Mutational analysis of an antibody Fv designed against a phage Mu HTH domain

A tyrosine projecting from a helix, with lysines further along that helix and a proline-containing loop nearby, marks the site studied here. The target is the Mu-type HTH domain of DDE-recombinase A from Escherichia phage Mu, and the binder is an antibody Fv. All structures and binding outcomes are computed predictions, not measurements.

Target sequence: MELWVSPKECANLPGLPKTSAGVIYVAKKQGWQNRTRAGVKGGKAIEYNANSLPVEAKAALLLRQGEIE

Starting design: VH: EVQLLESGGGLVQPGGSLRLSCAASGFTFSKYDMSWVRQAPGKGLEWVSSIDDKGDLIYYADSVKGRFTISRDNSKNTLYLQMNSLRAEDTAVYYCARIDLDFPGFPSPEPVWGQGTTVTVSS VL: QAVLTQPASLSASPGASASLTCTLRSGFDVDDEDIYWYQQKPGSPPQYLLRYLSDDEKQQGSGVPSRFSGSKDASANAGILLISGLQSEDEADYYCMILEILIGVFGGGTKLTVL

Backbone model:
Amino acid sequence: MELWVSPKECANLPGLPKTSAGVIYVAKKQGWQNRTRAGVKGGKAIEYNANSLPVEAKAALLLRQGEIE
Amino acid sequence: EVQLLESGGGLVQPGGSLRLSCAASGFTFSKYDMSWVRQAPGKGLEWVSSIDDKGDLIYYADSVKGRFTISRDNSKNTLYLQMNSLRAEDTAVYYCARIDLDFPGFPSPEPVWGQGTTVTVSS
Amino acid sequence: QAVLTQPASLSASPGASASLTCTLRSGFDVDDEDIYWYQQKPGSPPQYLLRYLSDDEKQQGSGVPSRFSGSKDASANAGILLISGLQSEDEADYYCMILEILIGVFGGGTKLTVL
């Protein structure tokens, strides 16, 4: 089960930018695995495979997901 | 002291070319993304082009795409803008700017602007 | 439609406050944008004033007086530059900017006149 996250969900994770636009920039620069998801109002929604995130950001994201579940 | 100093501006005829340079000092140039911003006489600020720290990501305003080429030489702490096929509407003061994203753990220093160099495109 | 819209001019009296707005086009969410503000006086390059994302994530430019502050009006989808205790030297052009990836997007600027 792969975790896919939006730019906004990545924003302000450790070592990542605090805005969606900043996350998209870092994702392009670091070559994160991505996909485009249909059904978002007004356009394409990009999502990233959590395994592509830097280690600190991935760890924080997984901890946050565990707290929700 | 952080400084950016543009040069290479001048008077040129339509269709001509100019190469702008921006000499950087007071910071580790190779660590930062850089931009060119211009301002036509009596008009507002217009973003022209940006280049990332390694020169791998490059963006252009639609108004200059295909005519202008941004580049950098990190060994010389210098940013360049090659301007070809110049038009009257390219007449402006051209600023070199350090504008970078802010990250946790890599806080971006505040934006810095040069003094500008004037480009006049006129018959 | 422009991405960032600023009123062309604004007048205010010395000692009063001025509220300069920077409205984002539909499709942008001001709460997800880091809003940069610059002051420009005639014959000079722009000078960085401040950046505002939230009360917990903001930056005052070096040497910029605390009477300059940023905020947002989410209902209007706008960034706000507040200048309190207006002084004659505050008469200038003011630009807002956002960064979309490496793309700087500027507003058209507001000319502030201090009567």

Binder residues carry the prefix VH or VL, and unprefixed residues belong to the target. Numbering is sequential along each chain and follows no antibody scheme.

In the starting model, Y25 hydrogen-bonds with VH D33 and is surrounded by VH L57, VH L101, VL I101 and VL L102. K29 forms salt bridges with VH D52 and VH D53, while CDR-H3 and CDR-L2 cover the target loop from L16 to T19. Each round mutates the incumbent, the best design so far, and its mutations are carried forward only where stated.

Round 1. Under VH D33->R + VL D32->T + VL E100->V, predicted affinity moves downward. In the incumbent, VH D33 hydrogen-bonds to Y25, VL D32 hydrogen-bonds to the side chain and backbone of S20, and VL E100 grazes A21. The variant cannot be placed reliably, so its contacts are unknown. Removing acids and adding arginine plausibly suits this lysine-rich site poorly, but no single mutation can be blamed.

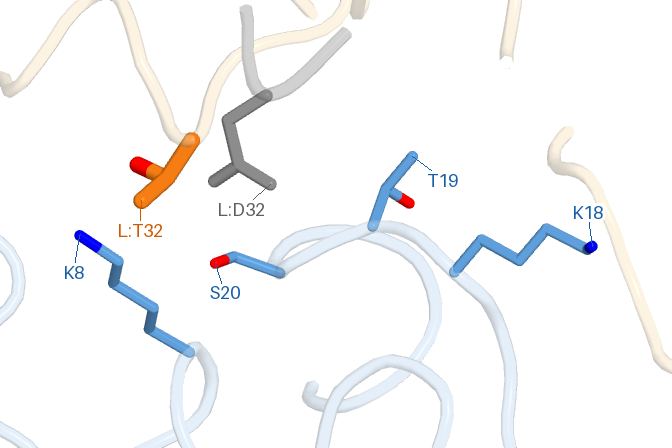
VL D32->T, with the old side chain in gray, the new one in orange, and target K8, K18, T19 and S20 in blue. Each close-up shows one of several predicted models, with close polar atoms joined by dashes; the description keeps to bonds found in a majority of the models.

Round 2. Relative to the incumbent, VH P104->E + VL E33->Q + VL E57->D makes the Fv a poorer predicted binder. Beforehand, VH P104 rests against L16 and P17, VL E33 brushes T19, and VL E57 forms a salt bridge with K18. A charge may be unwelcome against the nonpolar part of the loop, although there is no dependable model of this complex to support the idea.

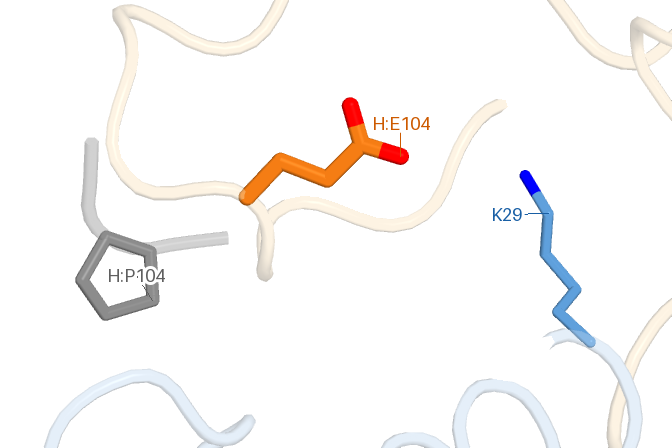
VH P104->E with target K29, the old binder laid onto the new pose.

Round 3. Judged against the incumbent, VH D33->V + VL D32->N + VL I101->N confers essentially no change in modeled binding. The Fv shifts: VH V33 lies against Y25, VH D53 takes over hydrogen bonding to that tyrosine, and VL N101 meets K28. VL N32 loses the hydrogen bonds to S20, and the VL E57 salt bridge to K18 breaks, while VH D102 gains contact with K18. Gains and losses appear to cancel.

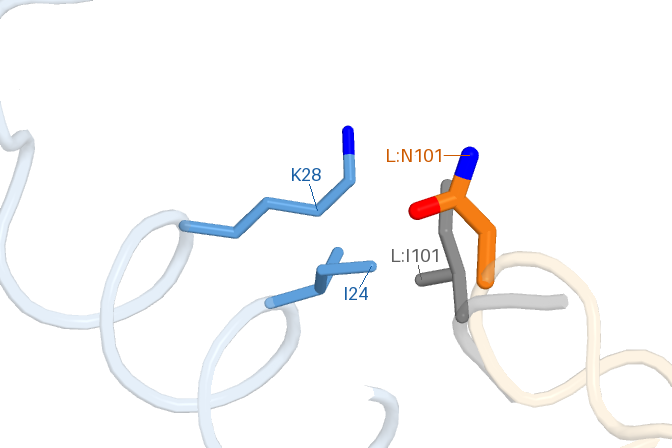
VL I101->N with target I24 and K28, the old binder laid onto the new pose.

Round 4. Against the incumbent, VH D53->Q + VH L101->M + VH P104->L likely ties on predicted binding. VH Q53 holds K29 by a hydrogen bond in place of a salt bridge, and VH M101 reaches A21 as well as Y25. VH L104 lets go of the target loop and VH L57 leaves K29, but VH F106 picks up K18, which may help to compensate.

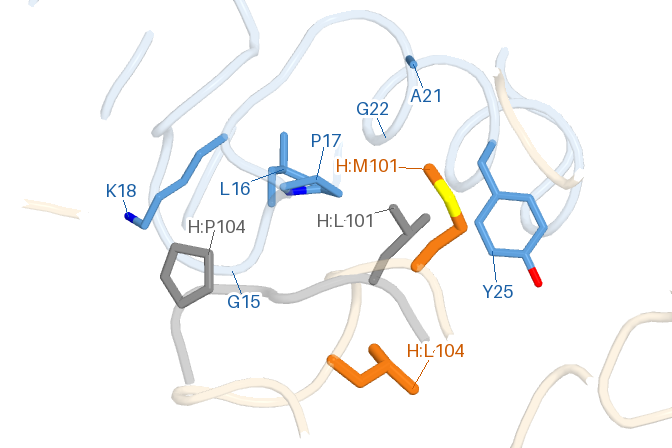
VH L101->M + VH P104->L with target G15 to K18, A21, G22 and Y25.

Round 5. With VH L57->M + VL L99->D + VL I101->V on the binder, predicted affinity increases greatly over the incumbent. VH M57 in CDR-H2 keeps Y25 and K29 and adds K28, as suits a flexible side chain that can lie along lysine stems. VL V101 in CDR-L3 keeps I24 and Y25 and adds A21 and K28. VL D99 only skims A21, as the leucine does, and VH D33 now also presses on Y25. The Fv seems to sit closer against the helix, though this round cannot apportion the credit. All three mutations are carried forward.

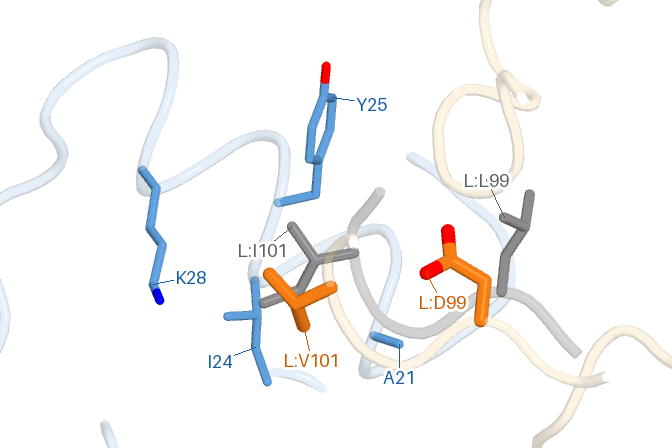
VL I101->V + VL L99->D with target A21, I24, Y25 and K28.

Round 6. Under the reversion VL V101->I, computed affinity falls. Isoleucine retains A21, I24 and Y25 but loses K28, and VH D33 no longer packs against Y25. This isolates the valine as a contributor to the preceding gain and suggests that even one extra carbon hinders the fit.

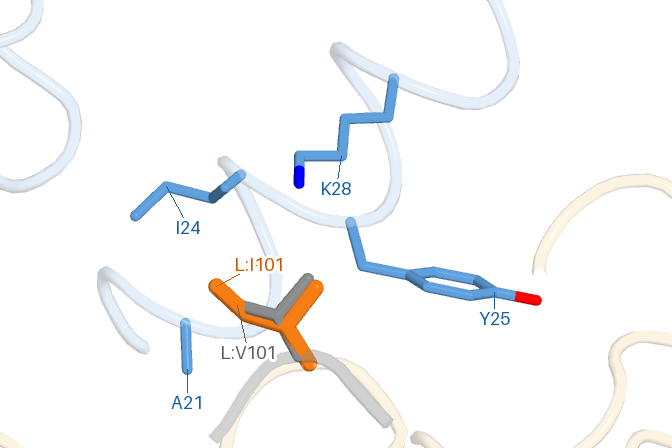
VL V101->I with target A21, I24, Y25 and K28.

Round 7. Relative to the incumbent, VL E100->L is predicted to make a poorer binder. This CDR-L3 glutamate lightly touches A21 and K44, whereas leucine finds no lasting partner. VH P104 moves from P17 to T19, A21 and G22, and VH D33 loses its packing with Y25. The acid may help by attracting the basic target or by keeping neighboring loops in position.

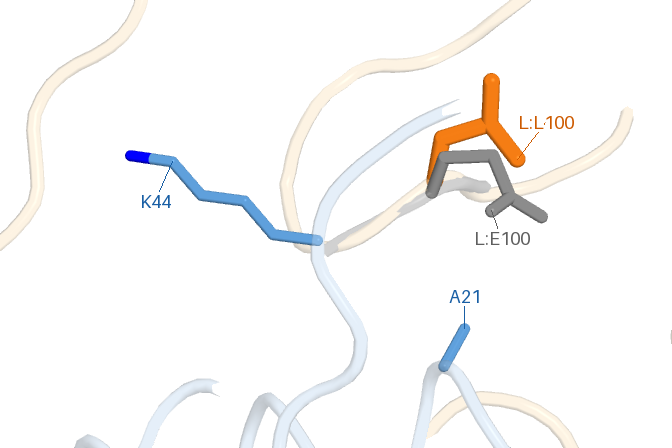
VL E100->L with target A21 and K44.

Round 8. Judged against the incumbent, VL V101->F confers greatly diminished predicted binding. The ring contacts I24, Y25 and K28 but gives up A21, a modest change for so large a drop. The order of valine, then isoleucine, then phenylalanine suggests that room beside the helix is limited.

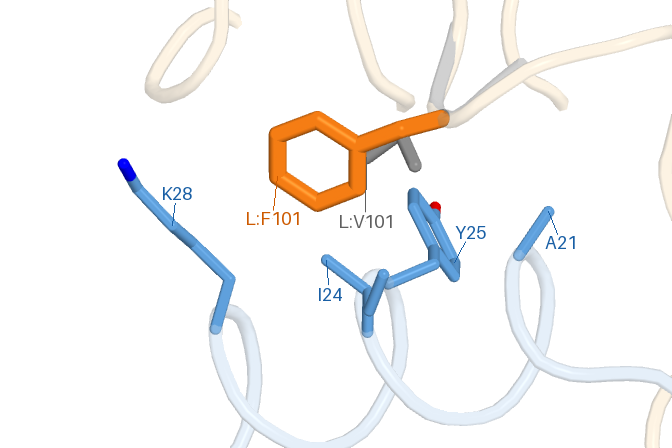
VL V101->F with target A21, I24, Y25 and K28.

Round 9. Against the incumbent, VH F103->Y + VH P109->T likely wins on predicted binding, by a slight margin. In the incumbent, VH F103 of CDR-H3 lies on Y25 and V26; the tyrosine lies on P17, and aromatic rings often stack well with proline. VH 109 has no stable target contact as either residue, but could influence loop shape, so the cause is unresolved. Both mutations are carried forward.

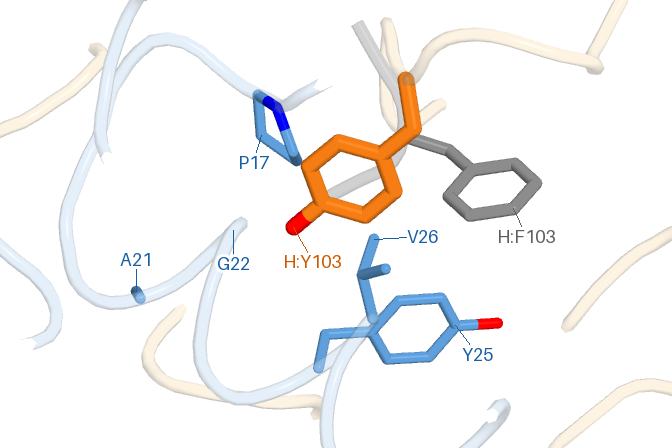
VH F103->Y with target P17, A21, G22, Y25 and V26.

Round 10. With VL D34->N + VL L53->E on the binder, predicted affinity drops far below the incumbent's. VL D34 makes only marginal contact with T19, while VL L53 in CDR-L2 lies against K18 and T19. No trustworthy pose emerges for the variant. Loss of the leucine's nonpolar surface is a plausible cause, though the other mutation may contribute.

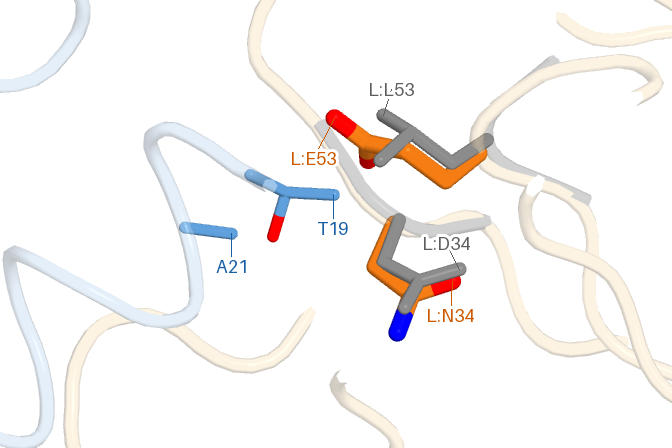
VL L53->E + VL D34->N with target T19 and A21, the old binder laid onto the new pose.

Round 11. Under VH P104->H + VL E100->I, modeled affinity moves downward. The proline's contacts with G15, L16 and P17 disappear, and neither new side chain settles on the target. VH D102 gains hydrogen bonds to T19, but packing is lost between VH L101 and Y25, VH Y103 and P17, and VL D32 and S20. Since replacing VL E100 alone is unfavorable in round 7, the histidine is not necessarily responsible.

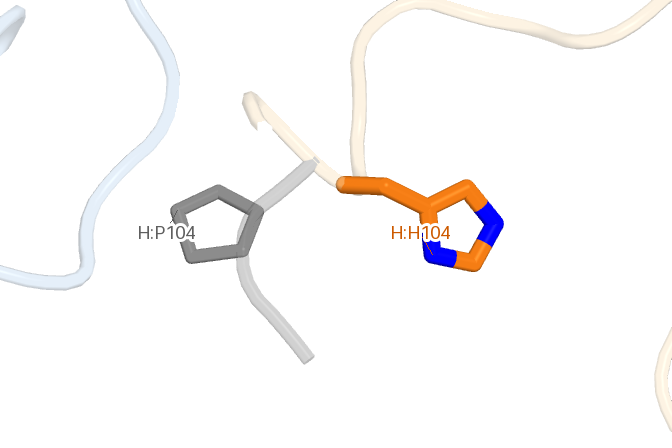
VH P104->H, the old binder laid onto the new pose, with no target residue close enough to be drawn.

Round 12. Relative to the incumbent, VL L102->I yields a roughly equivalent predicted binder. Both isomers rest against Y25, so this CDR-L3 position appears to accept either shape. A new salt bridge between VL E100 and K44 brings no evident advantage.

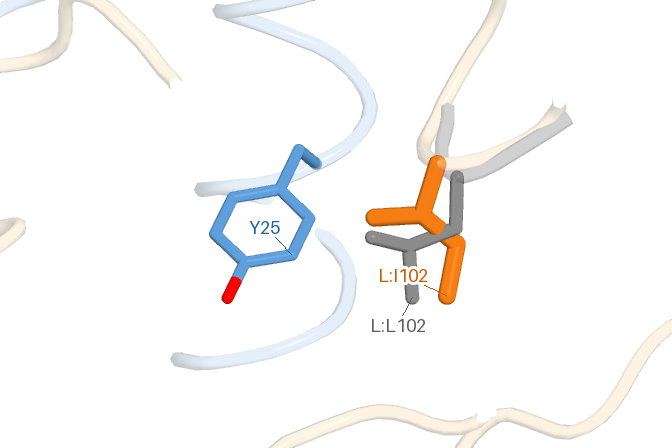
VL L102->I with target Y25.

Round 13. Judged against the incumbent, VH Y103->Q + VL D29->M + VL L53->W confers much weaker computed binding. VH Q103 only grazes P17 and K18, VL M29 loses a faint contact with K8, and VL W53 sits on S20, A21, I24 and G43 instead of K18 and T19. The Fv moves, breaking the salt bridges from VH D52 and VH D53 to K29. A substitute bridge from VH D33 and new loop contacts from VH D102 apparently fall short. The bulky tryptophan may drive the displacement, but it is not tested alone.

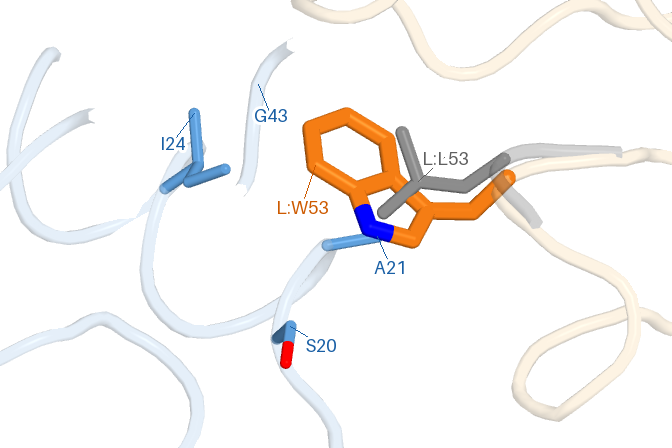
VL L53->W with target S20, A21, I24 and G43, the old binder laid onto the new pose.

Round 14. Against the incumbent, VH D56->T likely ties on modeled binding. Neither residue engages the target consistently, and a new contact between VH F106 and Y25 makes little difference. This CDR-H2 acid, which has no lysine partner, seems dispensable.

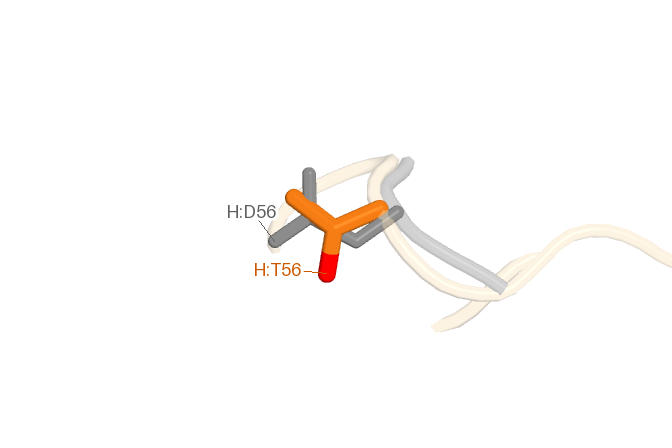
VH D56->T, with no target residue close enough to be drawn.

Round 15. With VL D99->F on the binder, predicted affinity increases slightly over the incumbent. Both side chains merely brush A21. Elsewhere, VH F106 gains Y25 and K29, while VL V101 loses A21 and K28. The benefit is probably indirect, perhaps arising from how CDR-L3 supports CDR-H3. The mutation is carried forward.

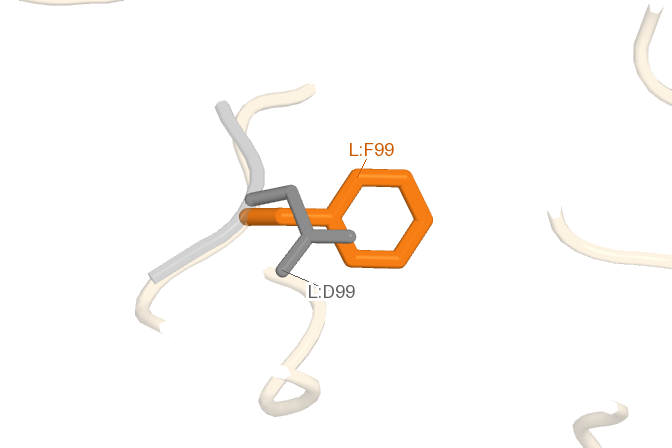
VL D99->F, with no target residue close enough to be drawn.

Round 16. Under VH G105->P + VL E57->D, expected affinity declines. VL D57 stays against K18 and forms a salt bridge that the glutamate lacks in this incumbent, and VL D32 pairs with K8. However, VH P104 loses G15, L16 and P17, and VH P105 only skims G15 and L16. Glycine may permit a CDR-H3 backbone shape that proline cannot adopt.

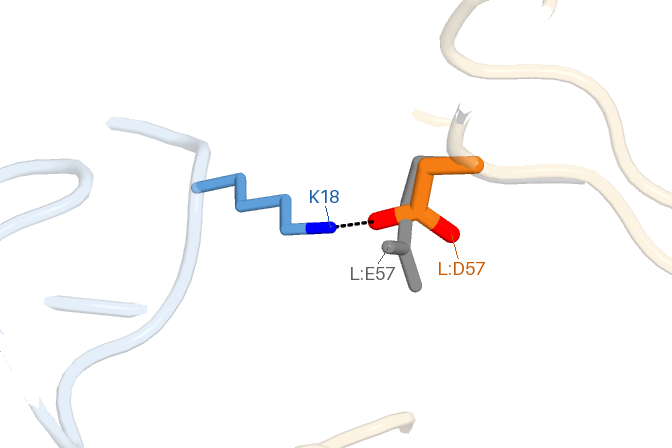
VL E57->D with target K18.

Round 17. Relative to the incumbent, VL D34->Y + VL E57->D makes an approximately equivalent binder in the prediction. VL Y34 in CDR-L1 makes fuller contact with T19, VL D32 also reaches T19, and VL D57 again bridges to K18, all without net gain. The result points toward VH G105->P as the liability in round 16, unless the tyrosine masks a cost of VL D57.

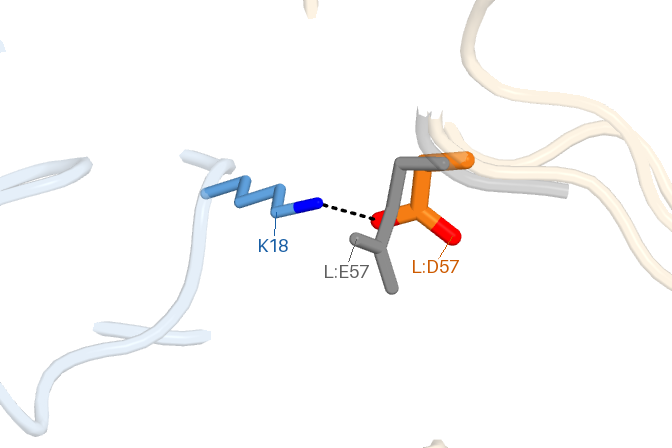
VL E57->D with target K18.

The best design overall is that of round 15, which differs from the start by VH L57->M + VH F103->Y + VH P109->T + VL L99->F + VL I101->V. It is predicted to bind far better than the starting design, and its interface is modeled with moderate confidence.

Final design: VH: EVQLLESGGGLVQPGGSLRLSCAASGFTFSKYDMSWVRQAPGKGLEWVSSIDDKGDMIYYADSVKGRFTISRDNSKNTLYLQMNSLRAEDTAVYYCARIDLDYPGFPSTEPVWGQGTTVTVSS VL: QAVLTQPASLSASPGASASLTCTLRSGFDVDDEDIYWYQQKPGSPPQYLLRYLSDDEKQQGSGVPSRFSGSKDASANAGILLISGLQSEDEADYYCMIFEVLIGVFGGGTKLTVL

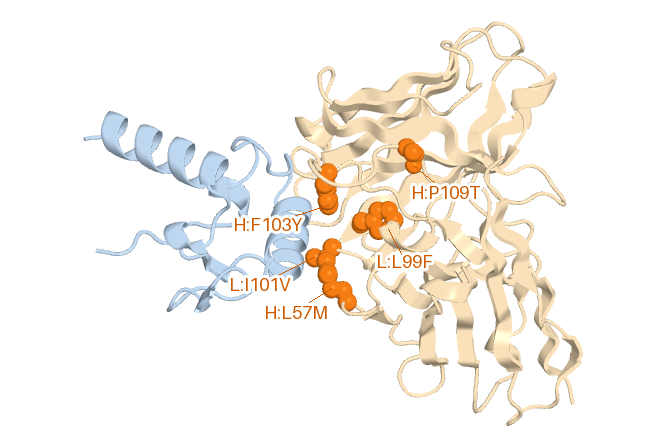
The whole final complex, with the target in pale blue, the binder in pale orange, and side chains that differ from the start as orange spheres.

The predictions favor a binder that encloses Y25 in aliphatic and aromatic side chains, here VH M57, VH L101, VH Y103, VH F106, VL V101 and VL L102, with a hydrogen bond from VH D33. The best-isolated preference is for compact valine at VL 101, beside I24 and Y25. VL 102 accepts leucine or isoleucine, and VL 99 slightly prefers phenylalanine to aspartate. Methionine at VH 57 and tyrosine at VH 103 are supported only as parts of combined mutations.

Around this core, the favored design pairs VH D52 and VH D53 with K29, hydrogen-bonds VL D32 to S20, and retains the acid at VL 100. It covers G15 to P17 with VH P104, next to a flexible VH G105, and meets K18 with VL L53 and an acid at VL 57. The predictions argue against larger side chains at VL 101 and aliphatic replacements for VL E100. On the weaker evidence of combined mutations, they also disfavor glutamate or tryptophan at VL 53, glutamate or histidine at VH 104, and proline at VH 105. Extra salt bridges at the rim accompany no predicted gain, so a close fit around the Y25 helix appears to matter more.